Client: How does a small protein grip a surface crowded with negative charge, where water competes for every polar group? My target is an NlpE-like protein from Flavobacteriaceae, and I have a 91-residue minibinder.

The target sequence is MKSKNIIQIVMVAFFMLTLSSFKNIQNAKTITAVFDGAEDYGYNFIFTNDDEDERTITFQNINNDVLKSFDLNSDALIGTKMKVTYTTEILVEEDEDGFEIETEASTITKLEKVK

The starting binder is KKRIVIDQQEFFEIFSLARKAMRLARKTEDKEVRKLLEETIEELIERLEAMIKELEDIPHHDNHFVRYFRKRVKDLLKENKEVLKEMKEEE

Backbone model:
């Protein structure tokens, strides 16, 4: 009885830890968008949503190997239509009083030109 | 404990629109297009001013995300006001 309950608690704790890990694994997404230039806050792309509205999506980071293949820090690729693969991480900042500000940071992990 | 979520993409979208409007205002010679750009820049100024107030309504203003966005919004507000002034002087 006692060891059976301990095993169940360990399995529940292990399951809880694995669920926390999954929040980052499932965030890889791919969109088609046009590169609109780099700013100090990130890399801007324009995509067309389901309502045919042009919207901007901004990626804060880019994997170094992708940047070596596609130099987004220059103006040369502005206007290029690309297939963008990216992941998103949730960032939380807490002050001494326990007040929390939550934001997101997105990283480009793959780029492909499209015609 | 309360958590406030800042939708950074909404801020970045407004930043992109404000910069595009200013670039177009400097290049466009068509009077009808320039009039539409003036109206667009006026709306962007109102939105940027509202964003500053939204950021000031967040408790604990010493958060580095809040400070960063306040500065970026203020800089763009100043630039858009300067461009609008230049456009009106050309009328």
């Amino acid at each position: 009885m006692k060891s059976k309950n301990i095993i169940q608690i360990v399995m529940v704790a292990f399951f809880m830890l694995t669920l926390s890990s999954f929040k980052n694994i499932q965030n890889a997404k791919t969109i088609t968008a046009v590169f609109d230039g780099a700013e100090d806050y990130g890399y801007n792309f324009i995509f067309t949503n389901d309502d045919e509205d042009e919207r901007t999506i901004t990626f804060q980071n880019i994997n170094n190997d992708v940047l070596k293949s596609f130099d987004l820090n220059s103006d040369a690729l502005i206007g290029t239509k690309m297939k963008v693969t990216y992941t998103t991480e949730i960032l939380v900042e807490e002050d001494e009083d326990g007040f929390e500000i939550e934001t997101e940071a997105s990283t480009i992990t793959k780029l492909e030109k499209v015609k | 404990k309360k958590r406030i979520v800042i939708d950074q993409q909404e801020f970045f979208e407004i930043f992109s629109l404000a910069r595009k409007a200013m670039r177009l205002a400097r290049k466009t010679e068509d009077k009808e297009v320039r009039k539409l750009l003036e109206e667009t820049i006026e709306e962007l100024i109102e939105r940027l001013e509202a964003m500053i107030k939204e950021l000031e309504d967040i408790p604990h203003h010493d958060n580095h995300f809040v400070r960063y966005f306040r500065k970026r919004v203020k800089d763009l507000l100043k630039e858009n006001k300067e461009v609008l002034k230049e456009m009106k002087e050309e009328e």

Consultant: It can combine opposite charges, backbone hydrogen bonds and nonpolar packing. Here the binder's strand pairs with the target's backbone at E100 and E102. Its first helix lies across the target's Y41, T56 and T58, with basic side chains reaching D36 and E39. A loop and the third helix meet the target around E93. All the structures and binding outcomes we discuss come from computation, not measurement.

Client: What does F12Y do in the binder's first helix?

Consultant: It is predicted to leave the stability of the complex about the same. Either ring rests against the target's Y41 and T58, and the added hydroxyl finds no new partner. The starting design stays.

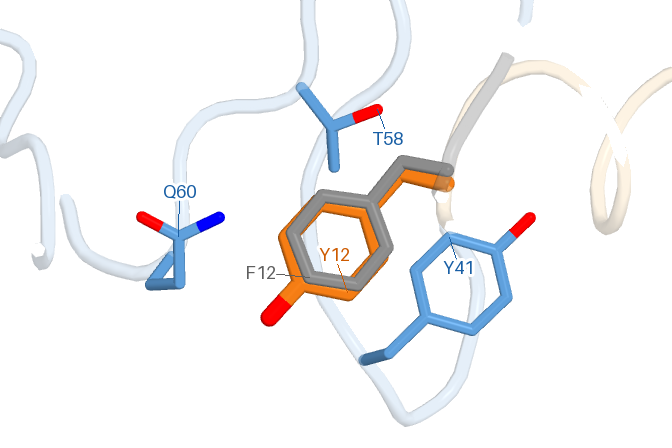
F12Y near the target's Y41, T58 and Q60, with the old side chain gray, the new one orange and target residues blue. Each close-up shows one of several predicted models, with close polar atoms joined by dashes; the text counts only contacts that most of the models share.

Client: And I4V, in the strand?

Consultant: Predicted stability hardly changes, so it is not kept. The pose shifts, and the shorter valine loses the target's F99 while still touching I101. The backbone hydrogen bonds to the target's E100 and E102 survive, which may be why the trimming is tolerated.

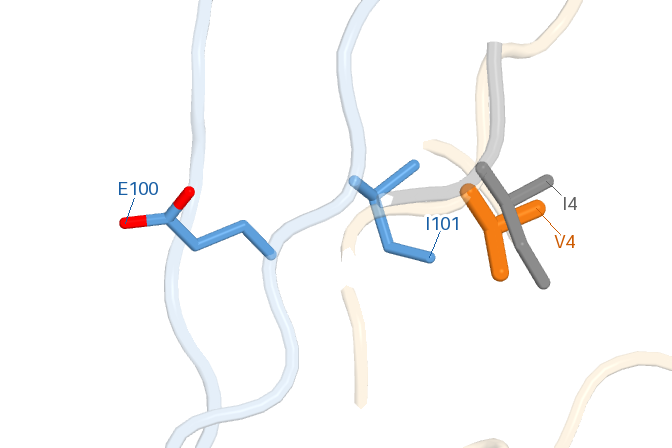
I4V beside the target's E100 and I101, with the old binder laid onto the new pose.

Client: What about Y68F, in the third helix?

Consultant: This too is predicted to be neutral and is set aside. Phenylalanine lies against the target's Y41 as tyrosine does, suggesting that the hydroxyl contributes little.

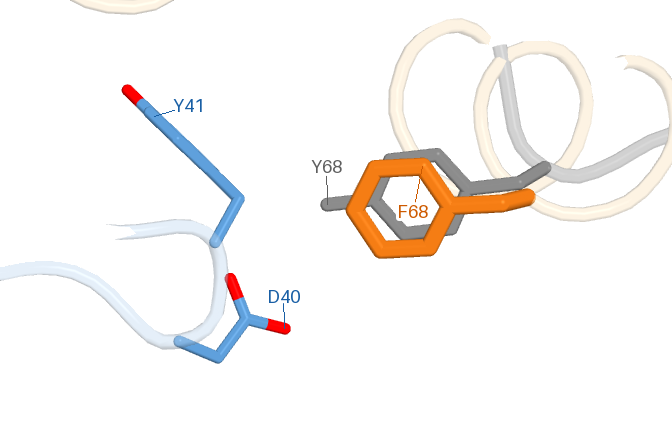
Y68F near the target's D40 and Y41.

Client: How does K2E/I4L fare?

Consultant: The pair is predicted to neither stabilize nor destabilize the complex, and is not adopted. Binder position 2 only grazes the target's F99 and E100 with either charge. Leucine preserves isoleucine's packing against the target's F99 and I101, along with the backbone pairing.

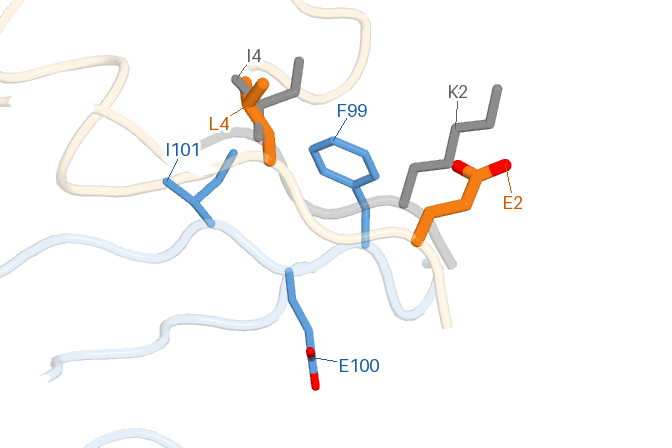
K2E/I4L beside the target's F99, E100 and I101.

Client: What happens with K2Y/R3M/E13F?

Consultant: It is predicted to destabilize the complex greatly and is discarded. No reliable pose emerges, so only the old contacts can guide us. The binder's R3 forms salt bridges with the target's E100 and E102, and its E13 with the target's R55. Uncharged replacements cannot do that, a plausible cost, though no single substitution can be blamed.

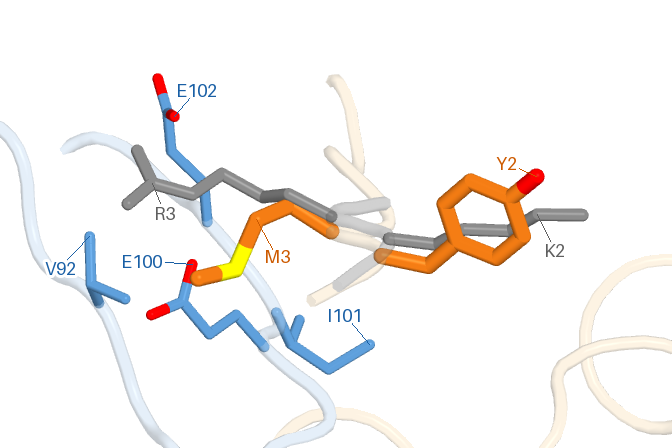
K2Y and R3M laid onto the earlier pose, near the target's V92, E100, I101 and E102.

Client: And I6A/F12L/F65Y?

Consultant: A large destabilization is predicted, with no trustworthy pose, so the starting design remains. The binder's I6 normally packs against the target's I101 and T103, F12 against Y41 and T58, and F65 against L91, E93 and T103. Shrinking two side chains and adding a hydroxyl to the third may disrupt too much nonpolar packing at once.

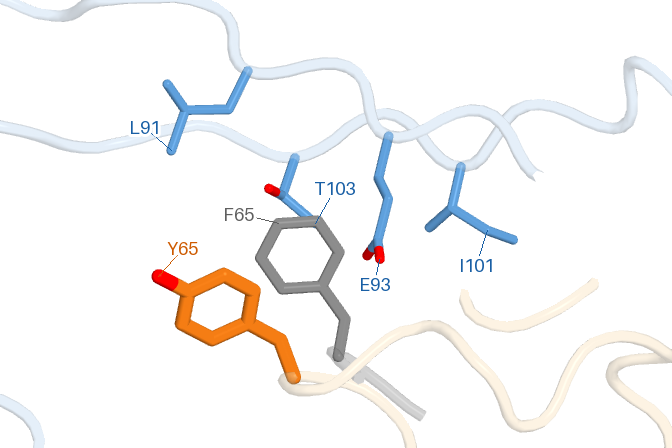
F65Y laid onto the earlier pose, among the target's L91, E93, I101 and T103.

Client: What comes of R19Q/P59G?

Consultant: Modelled stability stays roughly level, and neither is retained. Glutamine still touches the target's E39 but gives up the salt bridge, while glycine loses proline's faint contact with the target's F99. As the pose shifts, the binder's first helix gains hydrogen bonds to the target's Y41 and T56, and its loop loses one to E93. These changes may offset each other.

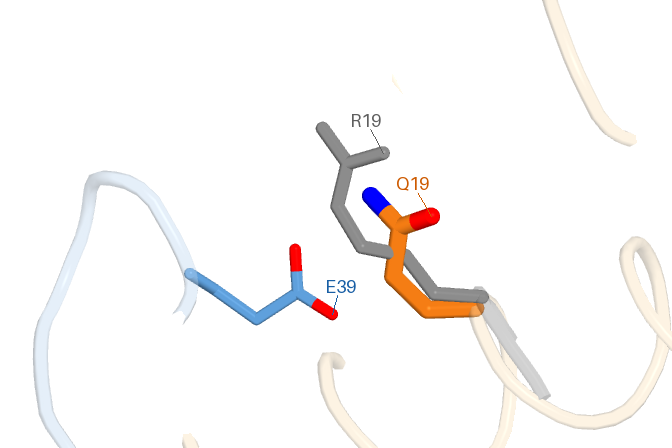
R19Q at the target's E39, with the old binder laid onto the new pose.

Client: What about F12Y/H64K/F65I?

Consultant: Together they are predicted to stabilize the complex, making this the best design so far. In a shifted pose, the binder's Y12 reaches the target's Q60 as well as Y41 and T58. I65 trades the target's L91 for I101, keeping E93 and T103. K64 loses histidine's hydrogen bond to the target's E93 but stays against it, bringing positive charge to an acidic neighborhood. The branched isoleucine may also fit better. F12Y alone was neutral, and the trial does not separate the contributions.

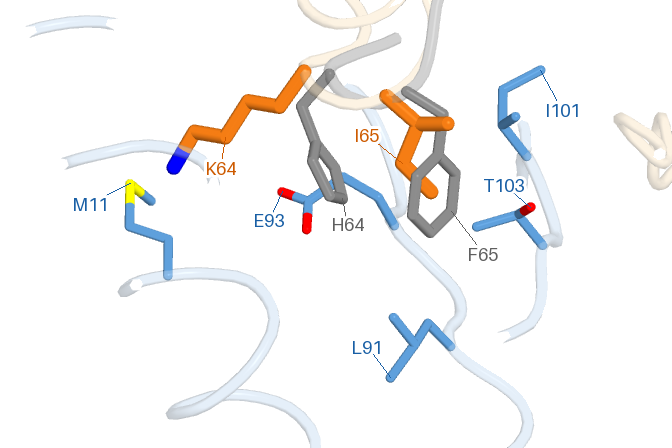
H64K and F65I near the target's L91, E93, I101 and T103, with the old binder laid onto the new pose.

Client: On that new background, what does Q8M/R19L/I58R do?

Consultant: It is predicted to leave stability essentially unchanged and is not carried forward. The pose moves, and methionine exchanges a hydrogen bond to the target's E104 backbone for packing on T103. Leucine gives up the salt bridge to the target's E39 but lies against E39 and Y41. R58 finds no steady partner. Added nonpolar contact may make up for lost polar bonds.

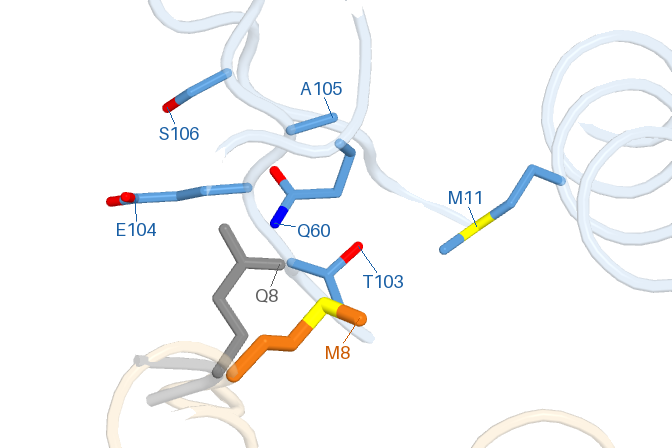
Q8M near the target's Q60, T103 and E104.

Client: And I6S/Q8R/Q9H?

Consultant: This is predicted to destabilize the complex severely, leaving no dependable pose, and is dropped. The binder's I6 packs on the target's I101, while Q8 and Q9 hydrogen-bond to the target's backbone at E104 and T58. Serine removes nonpolar bulk, and the other replacements may miss those backbone groups. Both trials that shrink I6 fare badly, but each includes other substitutions.

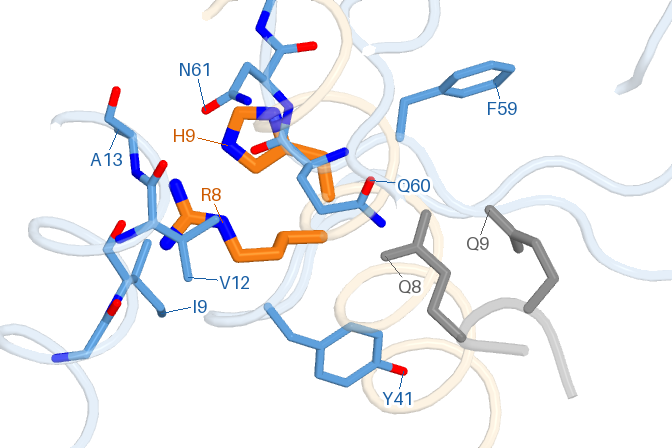
Q8R and Q9H laid onto the earlier pose, near the target's Y41, F59 and Q60.

Client: What about S16R, in the first helix?

Consultant: Arginine is predicted to stabilize the complex, and it joins the best design so far. Serine offers only a backbone hydrogen bond to the target's Y41. Arginine keeps it, extends along the target's N44, I46 and T56, hydrogen-bonds to T56 and forms a salt bridge with D36. This substitution stands alone, so it earns the credit. Its long chain apparently fills unused space while delivering charge to a carboxylate.

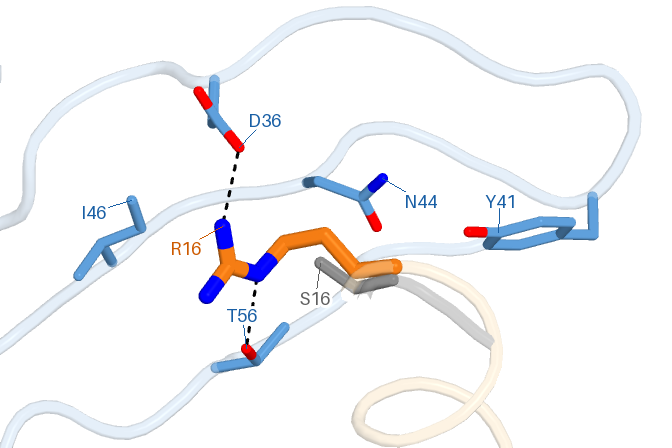
S16R among the target's D36, Y41, N44, I46 and T56, with the old binder laid onto the new pose.

Client: How does R23G/N63H/Y68H do?

Consultant: The complex is predicted to be much less stable, with no credible pose, so the set is rejected. The binder's R23 has a salt bridge to the target's E39, which glycine cannot make, and glycine also tends to weaken helices. Histidine at 63 may upset asparagine's hydrogen bond to the target's E93 backbone. The binder's Y68 only brushes the target's Y41 by now. Any of the three could contribute.

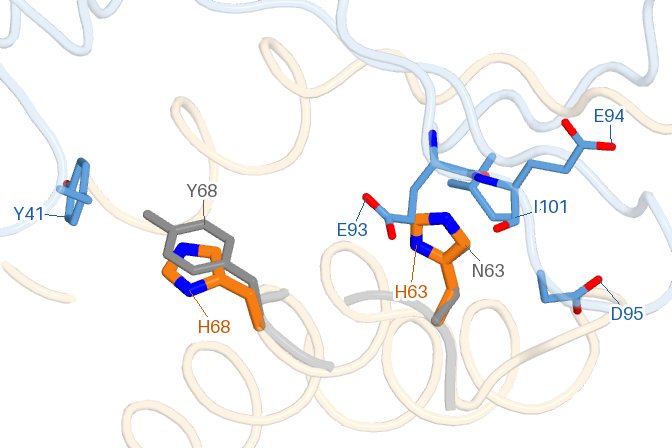
N63H and Y68H laid onto the earlier pose, near the target's Y41, E93, D95 and I101.

Client: What does I4V do on this background?

Consultant: Again no real change in stability is predicted, and isoleucine stays. Here valine retains the packing on the target's F99 and I101 and the backbone pairing, so the extra carbon seems dispensable.

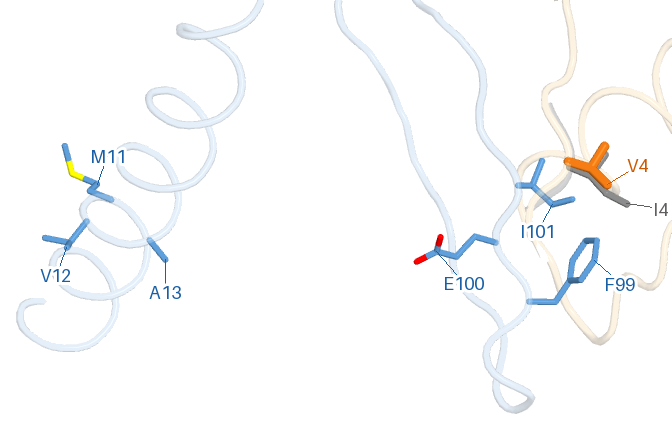
I4V beside the target's F99, E100 and I101.

Client: And F15L/E43V/I58F?

Consultant: They are predicted to destabilize the complex sharply and are not kept. No pose is convincing. The binder's F15 rests on the target's Y41, and leucine may cover that ring less well. The binder's E43 has no steady target contact and I58 only skims the target's F99 and I101, so effects on the binder's own fold are also possible.

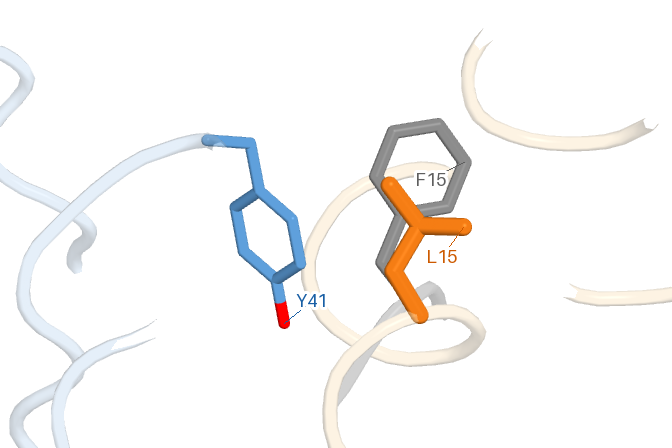
F15L next to the target's Y41.

Client: What about R23G/K64E?

Consultant: The pair is predicted to destabilize the complex, so the best design so far stands. Glycine loses the salt bridge to the target's E39, and glutamate puts a negative charge beside the target's E93. Lost attraction and added repulsion both fit the result, though their shares are unknown.

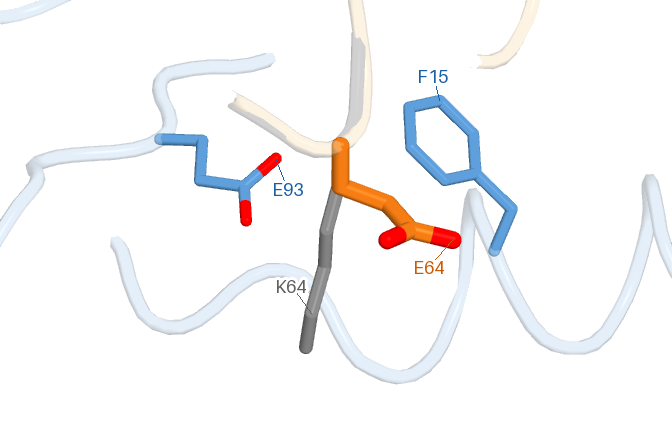
K64E near the target's E93 and F15, with the old binder laid onto the new pose.

Client: What happens with Q8S/N63S/R72M?

Consultant: This set is predicted to stabilize the complex and is carried forward. The binder's S8 keeps the hydrogen bond to the target's E104 backbone with less bulk. S63 bonds to the side chain of the target's E93, and the binder's K64 gains a backbone hydrogen bond to that residue. M72 stays on the target's Y41 but forfeits the salt bridge to D40, while the binder's K1 gains one to the target's E100. Smaller polar residues may let the surfaces settle together, but no substitution is isolated.

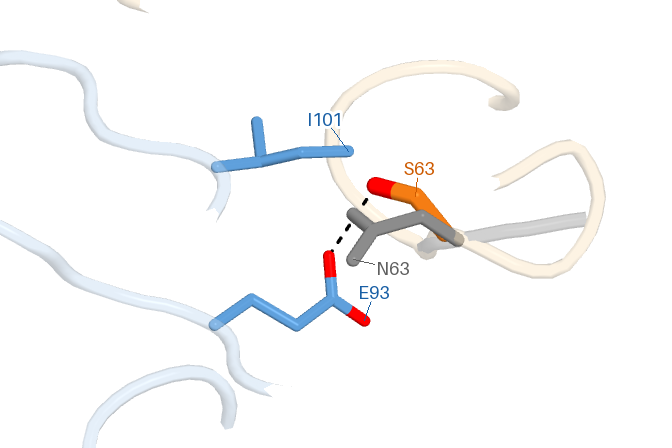
N63S near the target's E93 and I101, with the old binder laid onto the new pose.

Client: And K2R/F15H/D62H?

Consultant: A large loss of stability is predicted, and the set is discarded. R2 keeps lysine's contacts with the target's F99 and E100, and position 62 has no steady partner either way. H15 still packs on the target's Y41 and even adds a hydrogen bond. Elsewhere, salt bridges vanish from the binder's K1 to the target's E100 and from R19 to D40. Burying a more polar ring may be costly, but the contacts do not fully explain so large a drop.

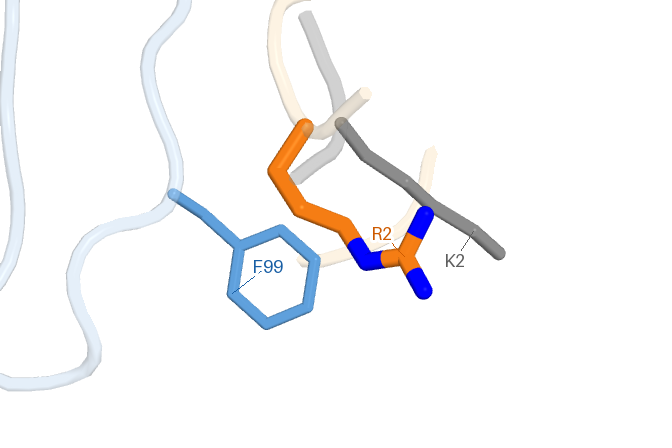
K2R beside the target's F99.

Client: What does I4V/L17K do?

Consultant: It is predicted to stabilize the complex and becomes the best design so far. Valine keeps isoleucine's packing on the target's F99 and the backbone pairing. Position 17 has no steady target contact before or after, and some contacts elsewhere disappear, so the interface offers no clear explanation. I4V was neutral on earlier backgrounds, which hints at lysine, perhaps through long-range attraction to the acidic target, but L17K is never tried alone.

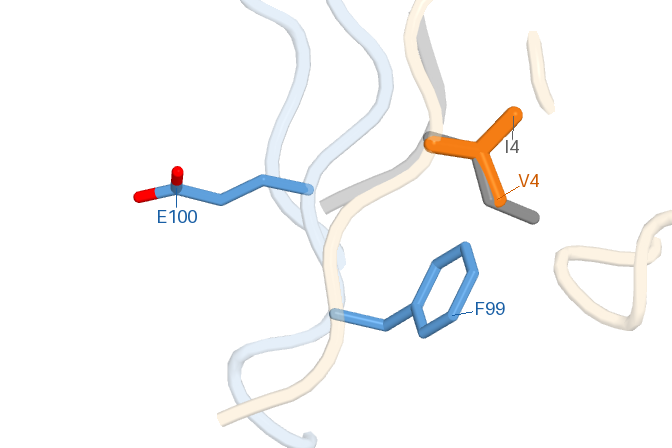
I4V beside the target's F99 and E100.

Client: Which design is best overall?

Consultant: That last one, carrying I4V/Q8S/F12Y/S16R/L17K/N63S/H64K/F65I/R72M. It is predicted to form a far more stable complex than the start, with a confidently modelled interface.

Its sequence is KKRVVIDSQEFYEIFRKARKAMRLARKTEDKEVRKLLEETIEELIERLEAMIKELEDIPHHDSKIVRYFRKMVKDLLKENKEVLKEMKEEE

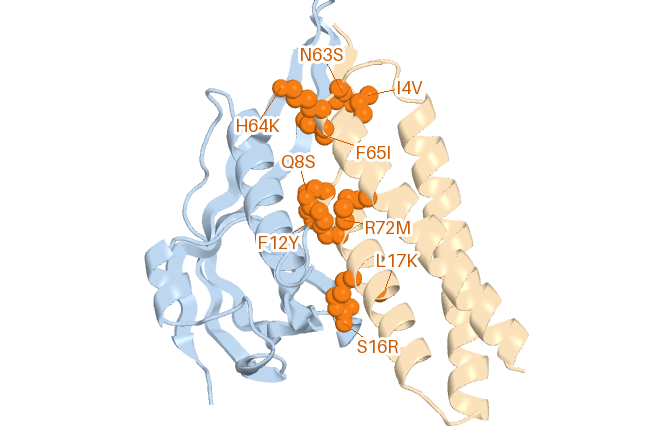
The whole final complex, with the target pale blue, the binder pale orange and side chains that differ from the start as orange spheres.

Client: So what does this target want from a binder?

Consultant: The predictions favor a strand paired with the target's E100 and E102, with an aliphatic residue at binder position 4, where isoleucine, valine and leucine all serve. They favor nonpolar bulk at binder positions 6 and 65 against the target's I101, and phenylalanine or tyrosine at 12 with phenylalanine at 15 against the target's Y41. Serines at binder positions 8 and 63 supply hydrogen bonds, as does glutamine at 9.

The clearest single preference is arginine at binder position 16, reaching the target's D36. The binder's R3, K20, R23 and K64 also face acidic residues, while its E13 answers the target's R55. Not every salt bridge appears essential, since those at binder positions 19 and 72 can go without a net predicted cost.

With the caution that these changes come in groups, the predictions argue against shrinking the binder's I6, replacing its F15, stripping the charges from positions 3, 13 or 23, or placing an acid beside the target's E93.